# Side-chain swaps in a minibinder against a plant UBC-domain protein

The target is a UBC core domain-containing protein from the flowering-plant group Pentapetalae, possibly one domain of a longer chain. Its site combines an exposed strand, neighbouring strands and a helix. The binder has 72 residues.

Target sequence: MDDGDDIYMRSWTGTIIGPHNSVHEGRIYQLKLFCDKDYPEKPPTVRFHSRVNMTCVNHETGVVEPKKFGILANWQREYTMEDILTQLKKEMAAPHNRKLVQPPEGTYF

Starting binder: SYNLVEVKPVKMVNGIAKFIVIVDEPGEEIEDFIRDLIVVTLGLESLDEADVDLEFGDTGDRKYYKVIVRKR

The two are predicted to dock like this:
Amino acid sequence: MDDGDDIYMRSWTGTIIGPHNSVHEGRIYQLKLFCDKDYPEKPPTVRFHSRVNMTCVNHETGVVEPKKFGILANWQREYTMEDILTQLKKEMAAPHNRKLVQPPEGTYF
Amino acid sequence: SYNLVEVKPVKMVNGIAKFIVIVDEPGEEIEDFIRDLIVVTLGLESLDEADVDLEFGDTGDRKYYKVIVRKR
């Protein structure tokens, strides 16, 4: 199978603009996504580089914890990295996240 | 809610990067913002270092730009 060279593009940078109706509004969030050899059968690992306070994000490392985030917990191979980021943006505006006190803008894990 | 997300490769390959930016609406303001993000995130000093092509698309479910960055 000659078309499996996705392994050469394992590291990706993600960007999310914080949604309206949340304390994240207008902030630029940078993320790192890593696709190992098992992608797309397994989800990529996803880590915020920009500091963020969200219930699904490990406060020490910035890792999006799969057990706490539905699209990663119930991954299907048809999902895309853009789907992950779209759902993370929606999660920022969820009631349990939208008013959380945030680290200063422009700080990093 | 507004929707602006992008995922792009960490490095350019042969001086080229291609990616998708999901947006709520097309427009000059968002296109300028996309160009600013390219400079910051791909480590360019300015857009003078690259040619940037933006092509709007709409699948009905999503509005997006296909972006091609070519280093000069």

Nothing here is measured experimentally: all structures and binding outcomes are computational predictions.

The binder's first strand pairs with the target's Ser11–Ile17 strand, facing target Trp12 and the helix bearing Met81, Glu82, Leu85 and Lys89. Each variant is compared with the template, the best design so far.

## Variant 1

Glu6→Asn/Ile22→Lys/Arg62→Gln scores far below the starting design. In the template, Glu6 pairs its backbone with target Thr15, Ile22 rests against target Glu82, and loop residue Arg62 forms a salt bridge with target Asp83. The variant cannot be docked with confidence, so contacts cannot single out a cause.

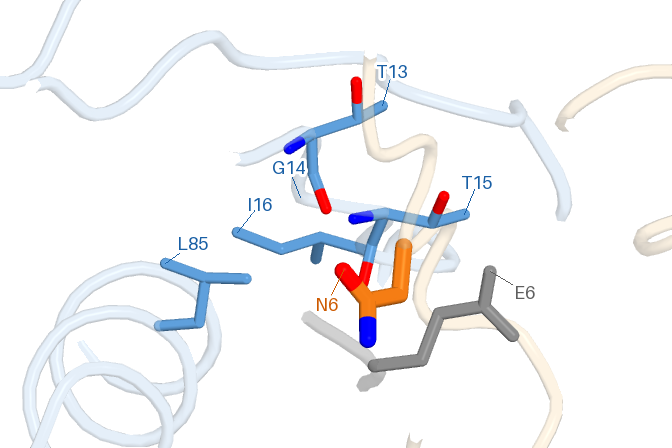
Glu6→Asn, laid onto the earlier pose near target Thr13, Thr15 and Ile16, with the old side chain gray, the new one orange and target residues blue. In every panel, a dashed line is a polar contact in that particular model; the text goes by what most predictions agree on, which may be fewer bonds.

## Variant 2

Glu6→Met/Val10→Asp scores above the template. Met6 retains the backbone bond and adds packing on target Thr15. In the loop after the strand, Asp10 preserves valine's contacts with target Ser11 and Trp12, while its carboxylate adds hydrogen bonds to Ser11 and Thr13 and a salt bridge to Lys32. Either swap could contribute, and both carry forward.

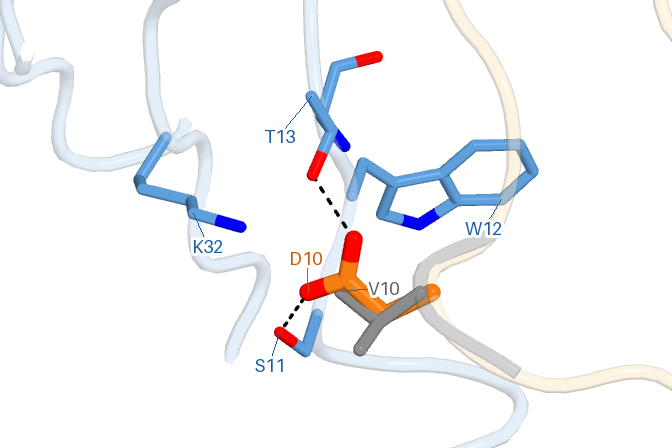
Val10→Asp beside target Ser11, Trp12, Thr13 and Lys32.

## Variant 3

With Val7→Trp/Ile20→Lys, the design scores below the template. Trp7 meets the same target residues as valine (Trp12, Met81, Glu82 and Leu85), so its bulk finds no new partner. On the second strand, Lys20 loses isoleucine's packing on target Glu82 and, despite its charge, forms no lasting salt bridge.

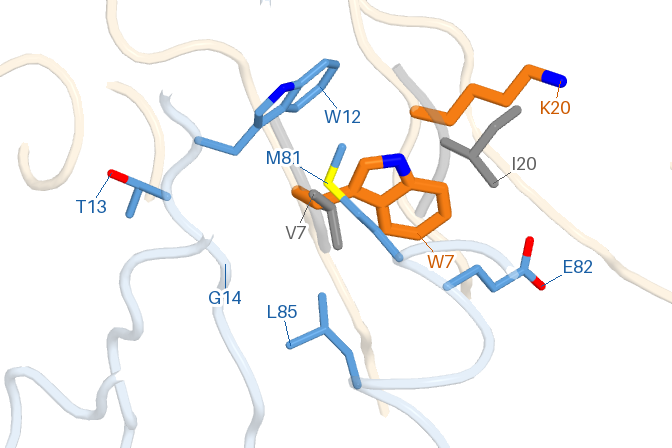
Val7→Trp/Ile20→Lys near target Trp12, Met81, Glu82 and Leu85.

## Variant 4

Asn3→Asp scores level with the template, which stays. In the binder's opening loop, a hydrogen bond to target Lys89 becomes a salt bridge. Water may screen the charges enough to make the two roughly equivalent.

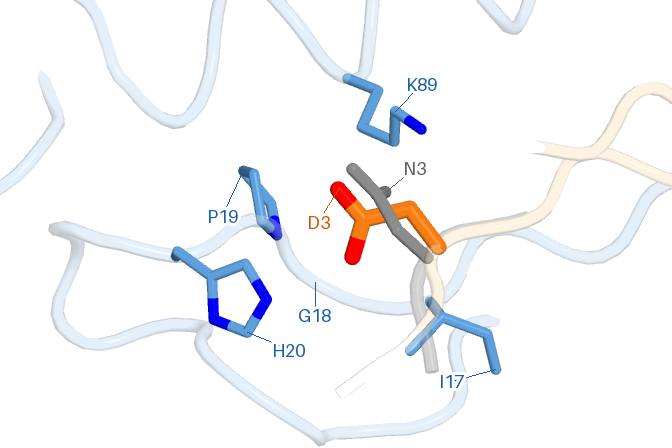
Asn3→Asp near target Ile17, His20 and Lys89.

## Variant 5

Ser1→Thr leaves the score essentially unchanged and is not kept. The terminal serine only grazes target His20, Glu25 and Gly26, and threonine holds no stable contact, so little seems to be at stake.

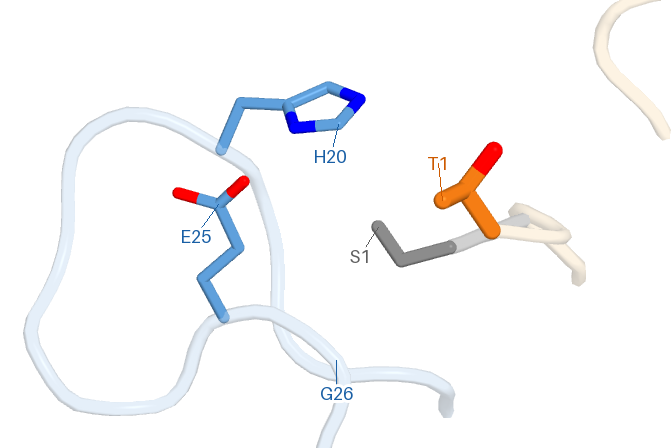
Ser1→Thr near target His20, Glu25 and Gly26.

## Variant 6

Tyr2→His scores about even with the template, so tyrosine remains. Both rings merely brush target Ile17 from the opening loop, consistent with neither carrying much of the interface.

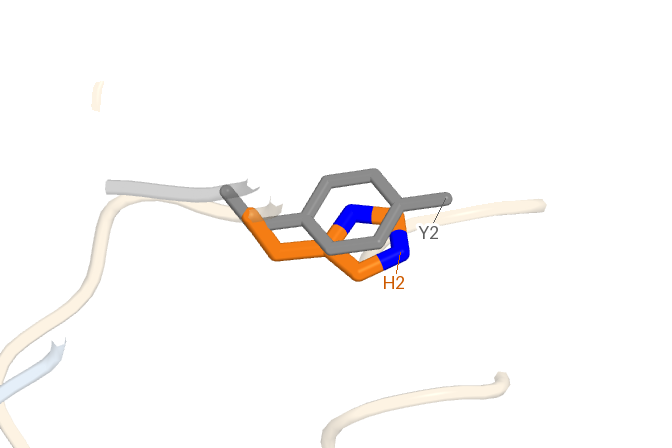
Tyr2→His, with no target residue near enough to draw.

## Variant 7

The triple swap Leu4→Ile/Val5→Glu/Arg62→Gln scores below the template. Ile4 still packs on target Ile17 but loses the backbone bond to it, and Gln62 gives up the salt bridge to target Asp83. Glu5 extends valine's packing to target Ile16 and Thr86, hydrogen-bonds to Thr86 and pairs with Lys89. The losses may outweigh these gains, or a carboxylate may sit poorly against hydrophobic Ile16 and Leu85.

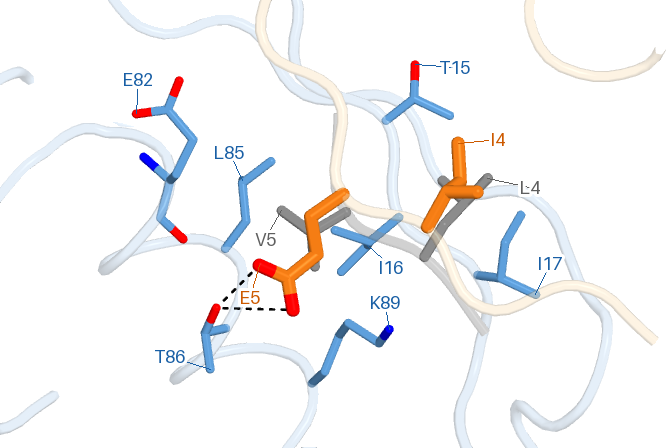
Leu4→Ile/Val5→Glu among target Ile16, Ile17, Leu85, Thr86 and Lys89.

## Variant 8

Leu4→Lys/Val5→Ala/Met12→Val scores on a par with the template, which is retained. Position 4 lets go of target Ile17, position 5 leaves target Leu85 and Lys89, and loop position 12 has no persistent contact before or after. The binder docks differently, so the tie does not show that the lost contacts are dispensable in the original pose.

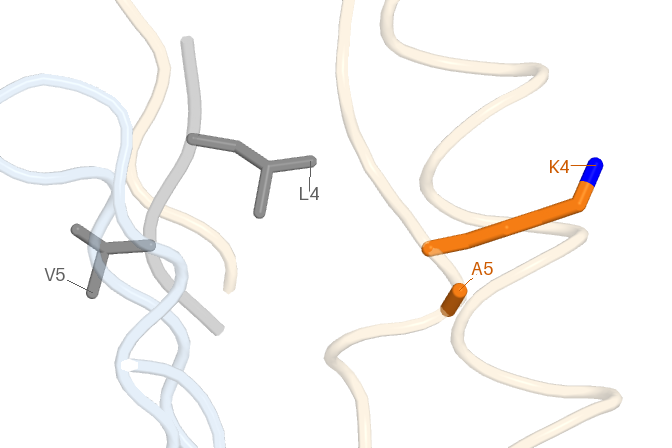
Leu4→Lys/Val5→Ala, with the old binder laid onto the new pose and no target residue near enough to draw.

## Variant 9

For Met6→Val/Lys8→Tyr, the score falls far below the template's. Both strand positions keep their backbone bonds and packing, position 6 with target Thr15 and position 8 with target Thr13. The contacts do not explain the drop.

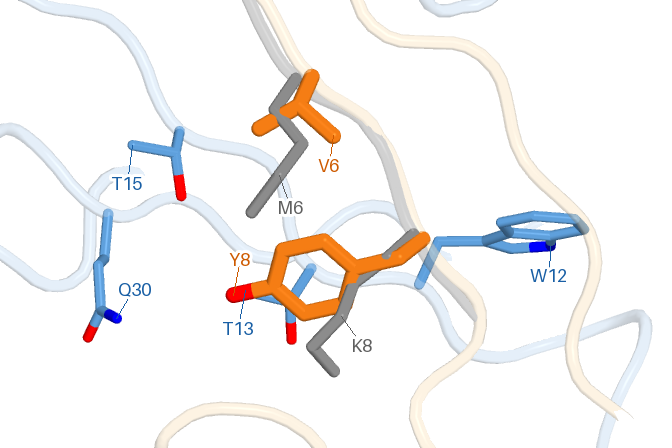
Met6→Val/Lys8→Tyr beside target Thr13, Thr15 and Gln30.

## Variant 10

Val7→Ile/Asp10→Asn scores below the template. The larger Ile7 keeps valine's partners and also reaches target Leu33. Neutral Asn10 preserves the hydrogen bonds to target Ser11 and Thr13 but loses the salt bridge to Lys32. That loss is a plausible cost, though isoleucine's shape could also matter.

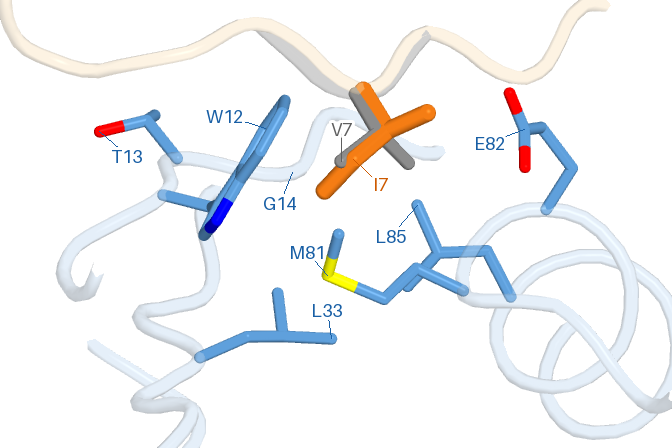
Val7→Ile among target Trp12, Leu33, Met81, Glu82 and Leu85.

## Variant 11

Pro9→Tyr/Asp10→Asn scores much like the template and is set aside. Tyr9 packs on target Trp12, as proline does, and adds a hydrogen bond to Glu82, while Asn10 loses all stable contact. Binder Val5 and Leu37 gain packing on target Ile16 and Ile28, respectively. These gains may offset the loss at position 10.

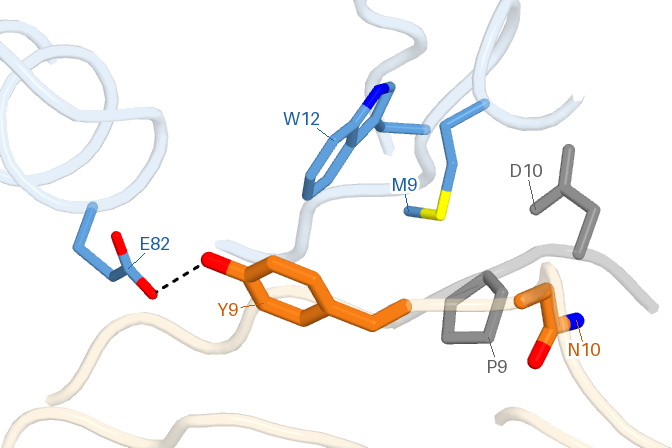
Pro9→Tyr/Asp10→Asn near target Met9, Trp12 and Glu82, with the old binder laid onto the new pose.

## Variant 12

On its own, Tyr2→Asp scores above the template and replaces it. Aspartate skims target Ile17 just as tyrosine does, so direct contact does not explain the gain. Binder Leu4 now packs on target Thr15 and binder Val5 on target Ile16, suggesting a small adjustment along the strand.

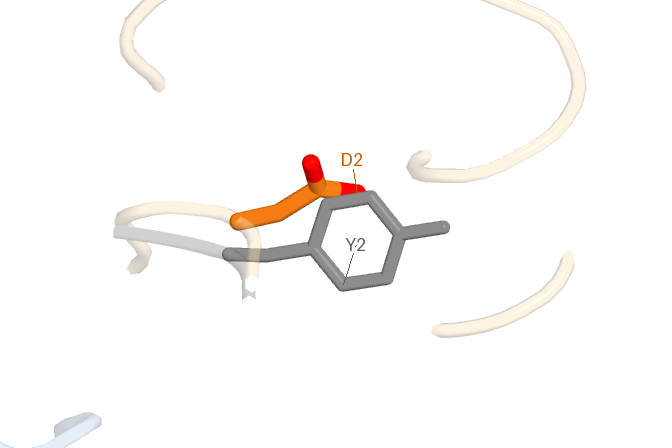
Tyr2→Asp, with no target residue close enough to show.

## Variant 13

Asp2→Tyr/Val7→Leu/Ile22→Phe scores above the template, and all three swaps carry forward. The restored Tyr2 lightly touches target Ile17 and Lys89. Leu7 drops valine's contact with target Glu82 but keeps hydrophobic Trp12, Met81 and Leu85, while Phe22 offers Glu82 a broader packing surface than isoleucine.

Nearby, binder Leu4 gains a backbone hydrogen bond to target Lys89, and the packing gained in variant 12 disappears. A better fit against the target helix is plausible, but no swap is isolated.

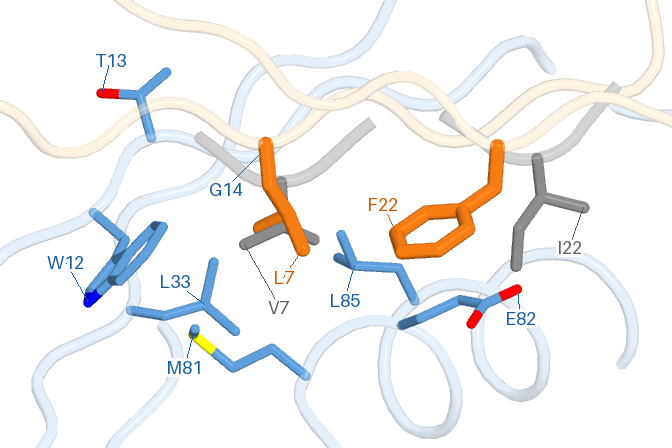
Val7→Leu/Ile22→Phe near target Trp12, Met81, Glu82 and Leu85.

## Variant 14

Val5→Tyr/Phe22→Tyr scores far below the template. Tyr5 keeps target Leu85 and trades Glu82 for Ile16, Thr86 and Lys89. Tyr22 still packs on target Glu82, its hydroxyl adding no bond. Binder Leu4 loses its bond to target Lys89, and binder Leu37 leaves target Ile17, hinting that the added bulk disturbs the fit.

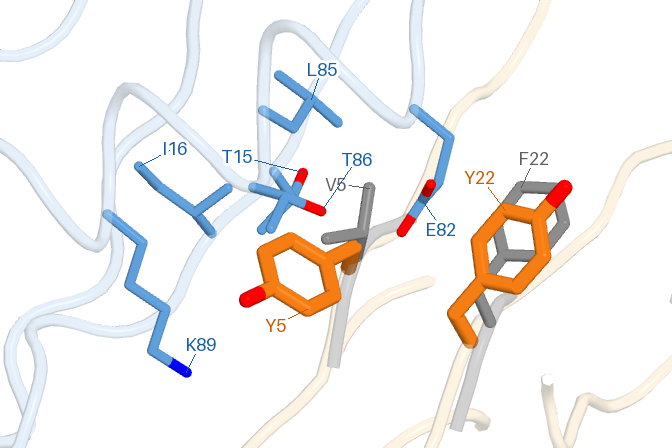
Val5→Tyr/Phe22→Tyr near target Ile16, Glu82, Leu85, Thr86 and Lys89.

## Variant 15

The single swap Leu7→Ala scores below the template. Alanine loses target Trp12, Met81 and Leu85 and touches only Glu82. A methyl group is probably too small to cover this hydrophobic patch, and the contacts that shift elsewhere do not compensate.

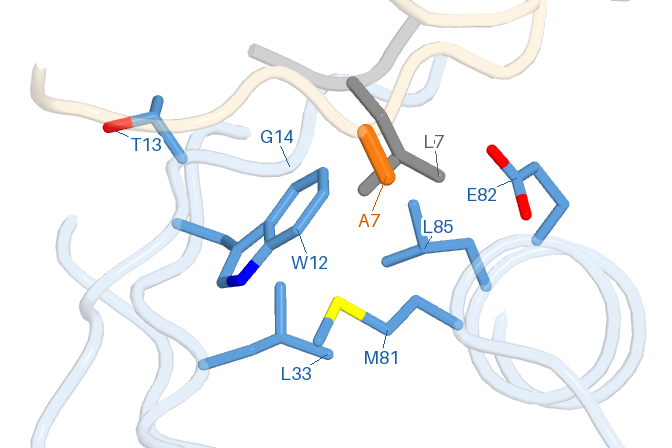
Leu7→Ala facing target Trp12, Met81, Glu82 and Leu85.

## Variant 16

With Asp10→Tyr/Arg62→Asn, the score ends far below the template's. Tyr10 retains only backbone pairing and packing with target Ser11, losing the polar network and the Trp12 contact. Arg62, by now salt-bridged to target Glu82, becomes an asparagine that scarcely reaches it. The pose shifts, perhaps because two charge pairs vanish together.

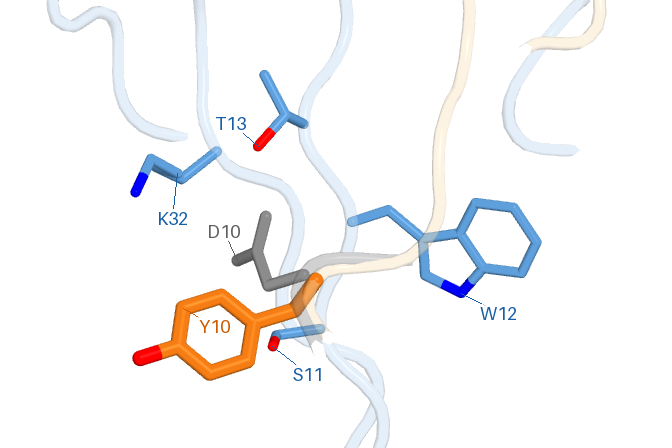
Asp10→Tyr beside target Ser11, Trp12, Thr13 and Lys32.

## Variant 17

Phe22→Lys scores below the template. Lysine might seem suited to target Glu82, yet it abandons the ring's packing there and only grazes Thr86. Binder Val5 and Arg62 also stop packing on Glu82. Position 22 appears to need nonpolar surface more than opposite charge.

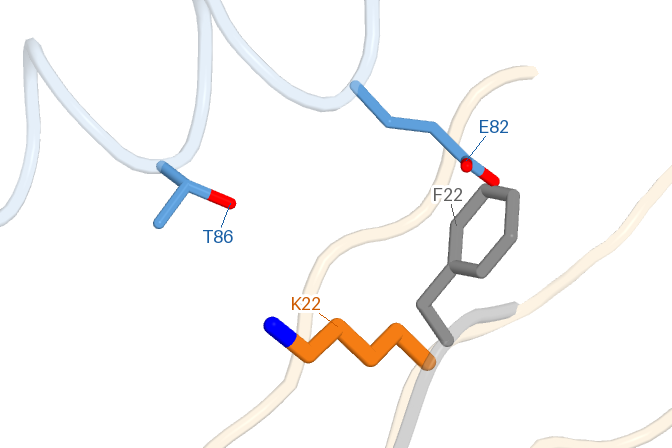
Phe22→Lys near target Glu82 and Thr86.

## Variant 18

Leu4→Phe/Leu37→Thr scores below the template. Phe4 keeps leucine's contacts with target Ile17 and Lys89. In the binder's helix, the smaller, polar Thr37 gives up packing on target Ile17 and Ile28, and binder Thr41 loses its hydrogen bond to target Gln30. The contacts point toward position 37, though the swaps are not separated.

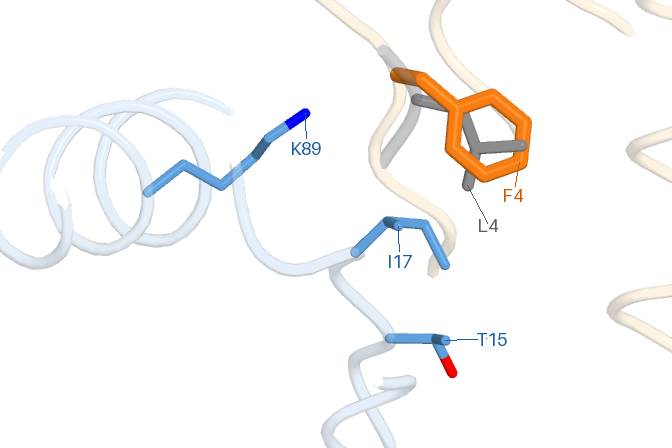
Leu4→Phe near target Thr15, Ile17 and Lys89.

## What the target wants

The best design is variant 13, which scores far above the start and has a confidently predicted interface. Its net changes are Glu6→Met/Val7→Leu/Val10→Asp/Ile22→Phe.

Final binder: SYNLVMLKPDKMVNGIAKFIVFVDEPGEEIEDFIRDLIVVTLGLESLDEADVDLEFGDTGDRKYYKVIVRKR

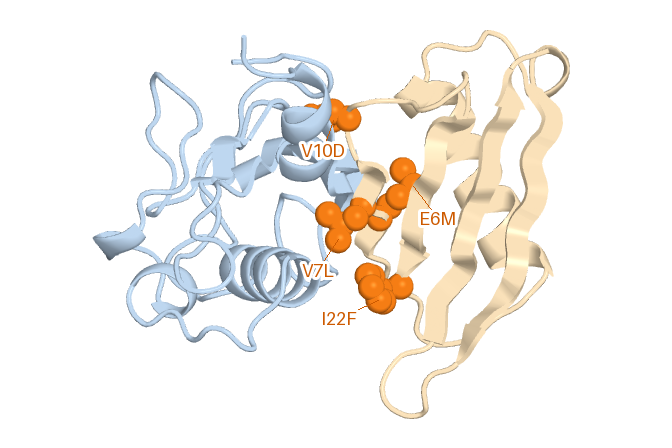
The final complex, with the target pale blue, the binder pale orange and side chains that differ from the start as orange spheres.

The predictions favor a binder strand whose positions 6, 8 and 10 pair with the backbone of target Thr15, Thr13 and Ser11. Position 7 needs a medium-sized hydrophobic side chain, here leucine, against target Trp12, Met81 and Leu85. Position 22 prefers a nonpolar group, here phenylalanine, against target Glu82.

Evidence from combined swaps also favors methionine at 6, a compact valine at 5, aspartate at 10 for target Ser11, Thr13 and Lys32, and arginine at 62 for target Glu82. Binder Leu4, Phe33 and Leu37 cover target Ile17, with Leu37 also reaching Ile28. Positions 1–3 make few contacts and tolerate the swaps tried.

The predictions argue most directly against alanine at 7 and lysine at 22. Less certainly, they disfavor tyrosine at 5, 8, 10 or 22, tryptophan at 7, threonine at 37 and removing the charge at 62. Extra contacts or an opposite charge alone do not ensure stronger predicted binding.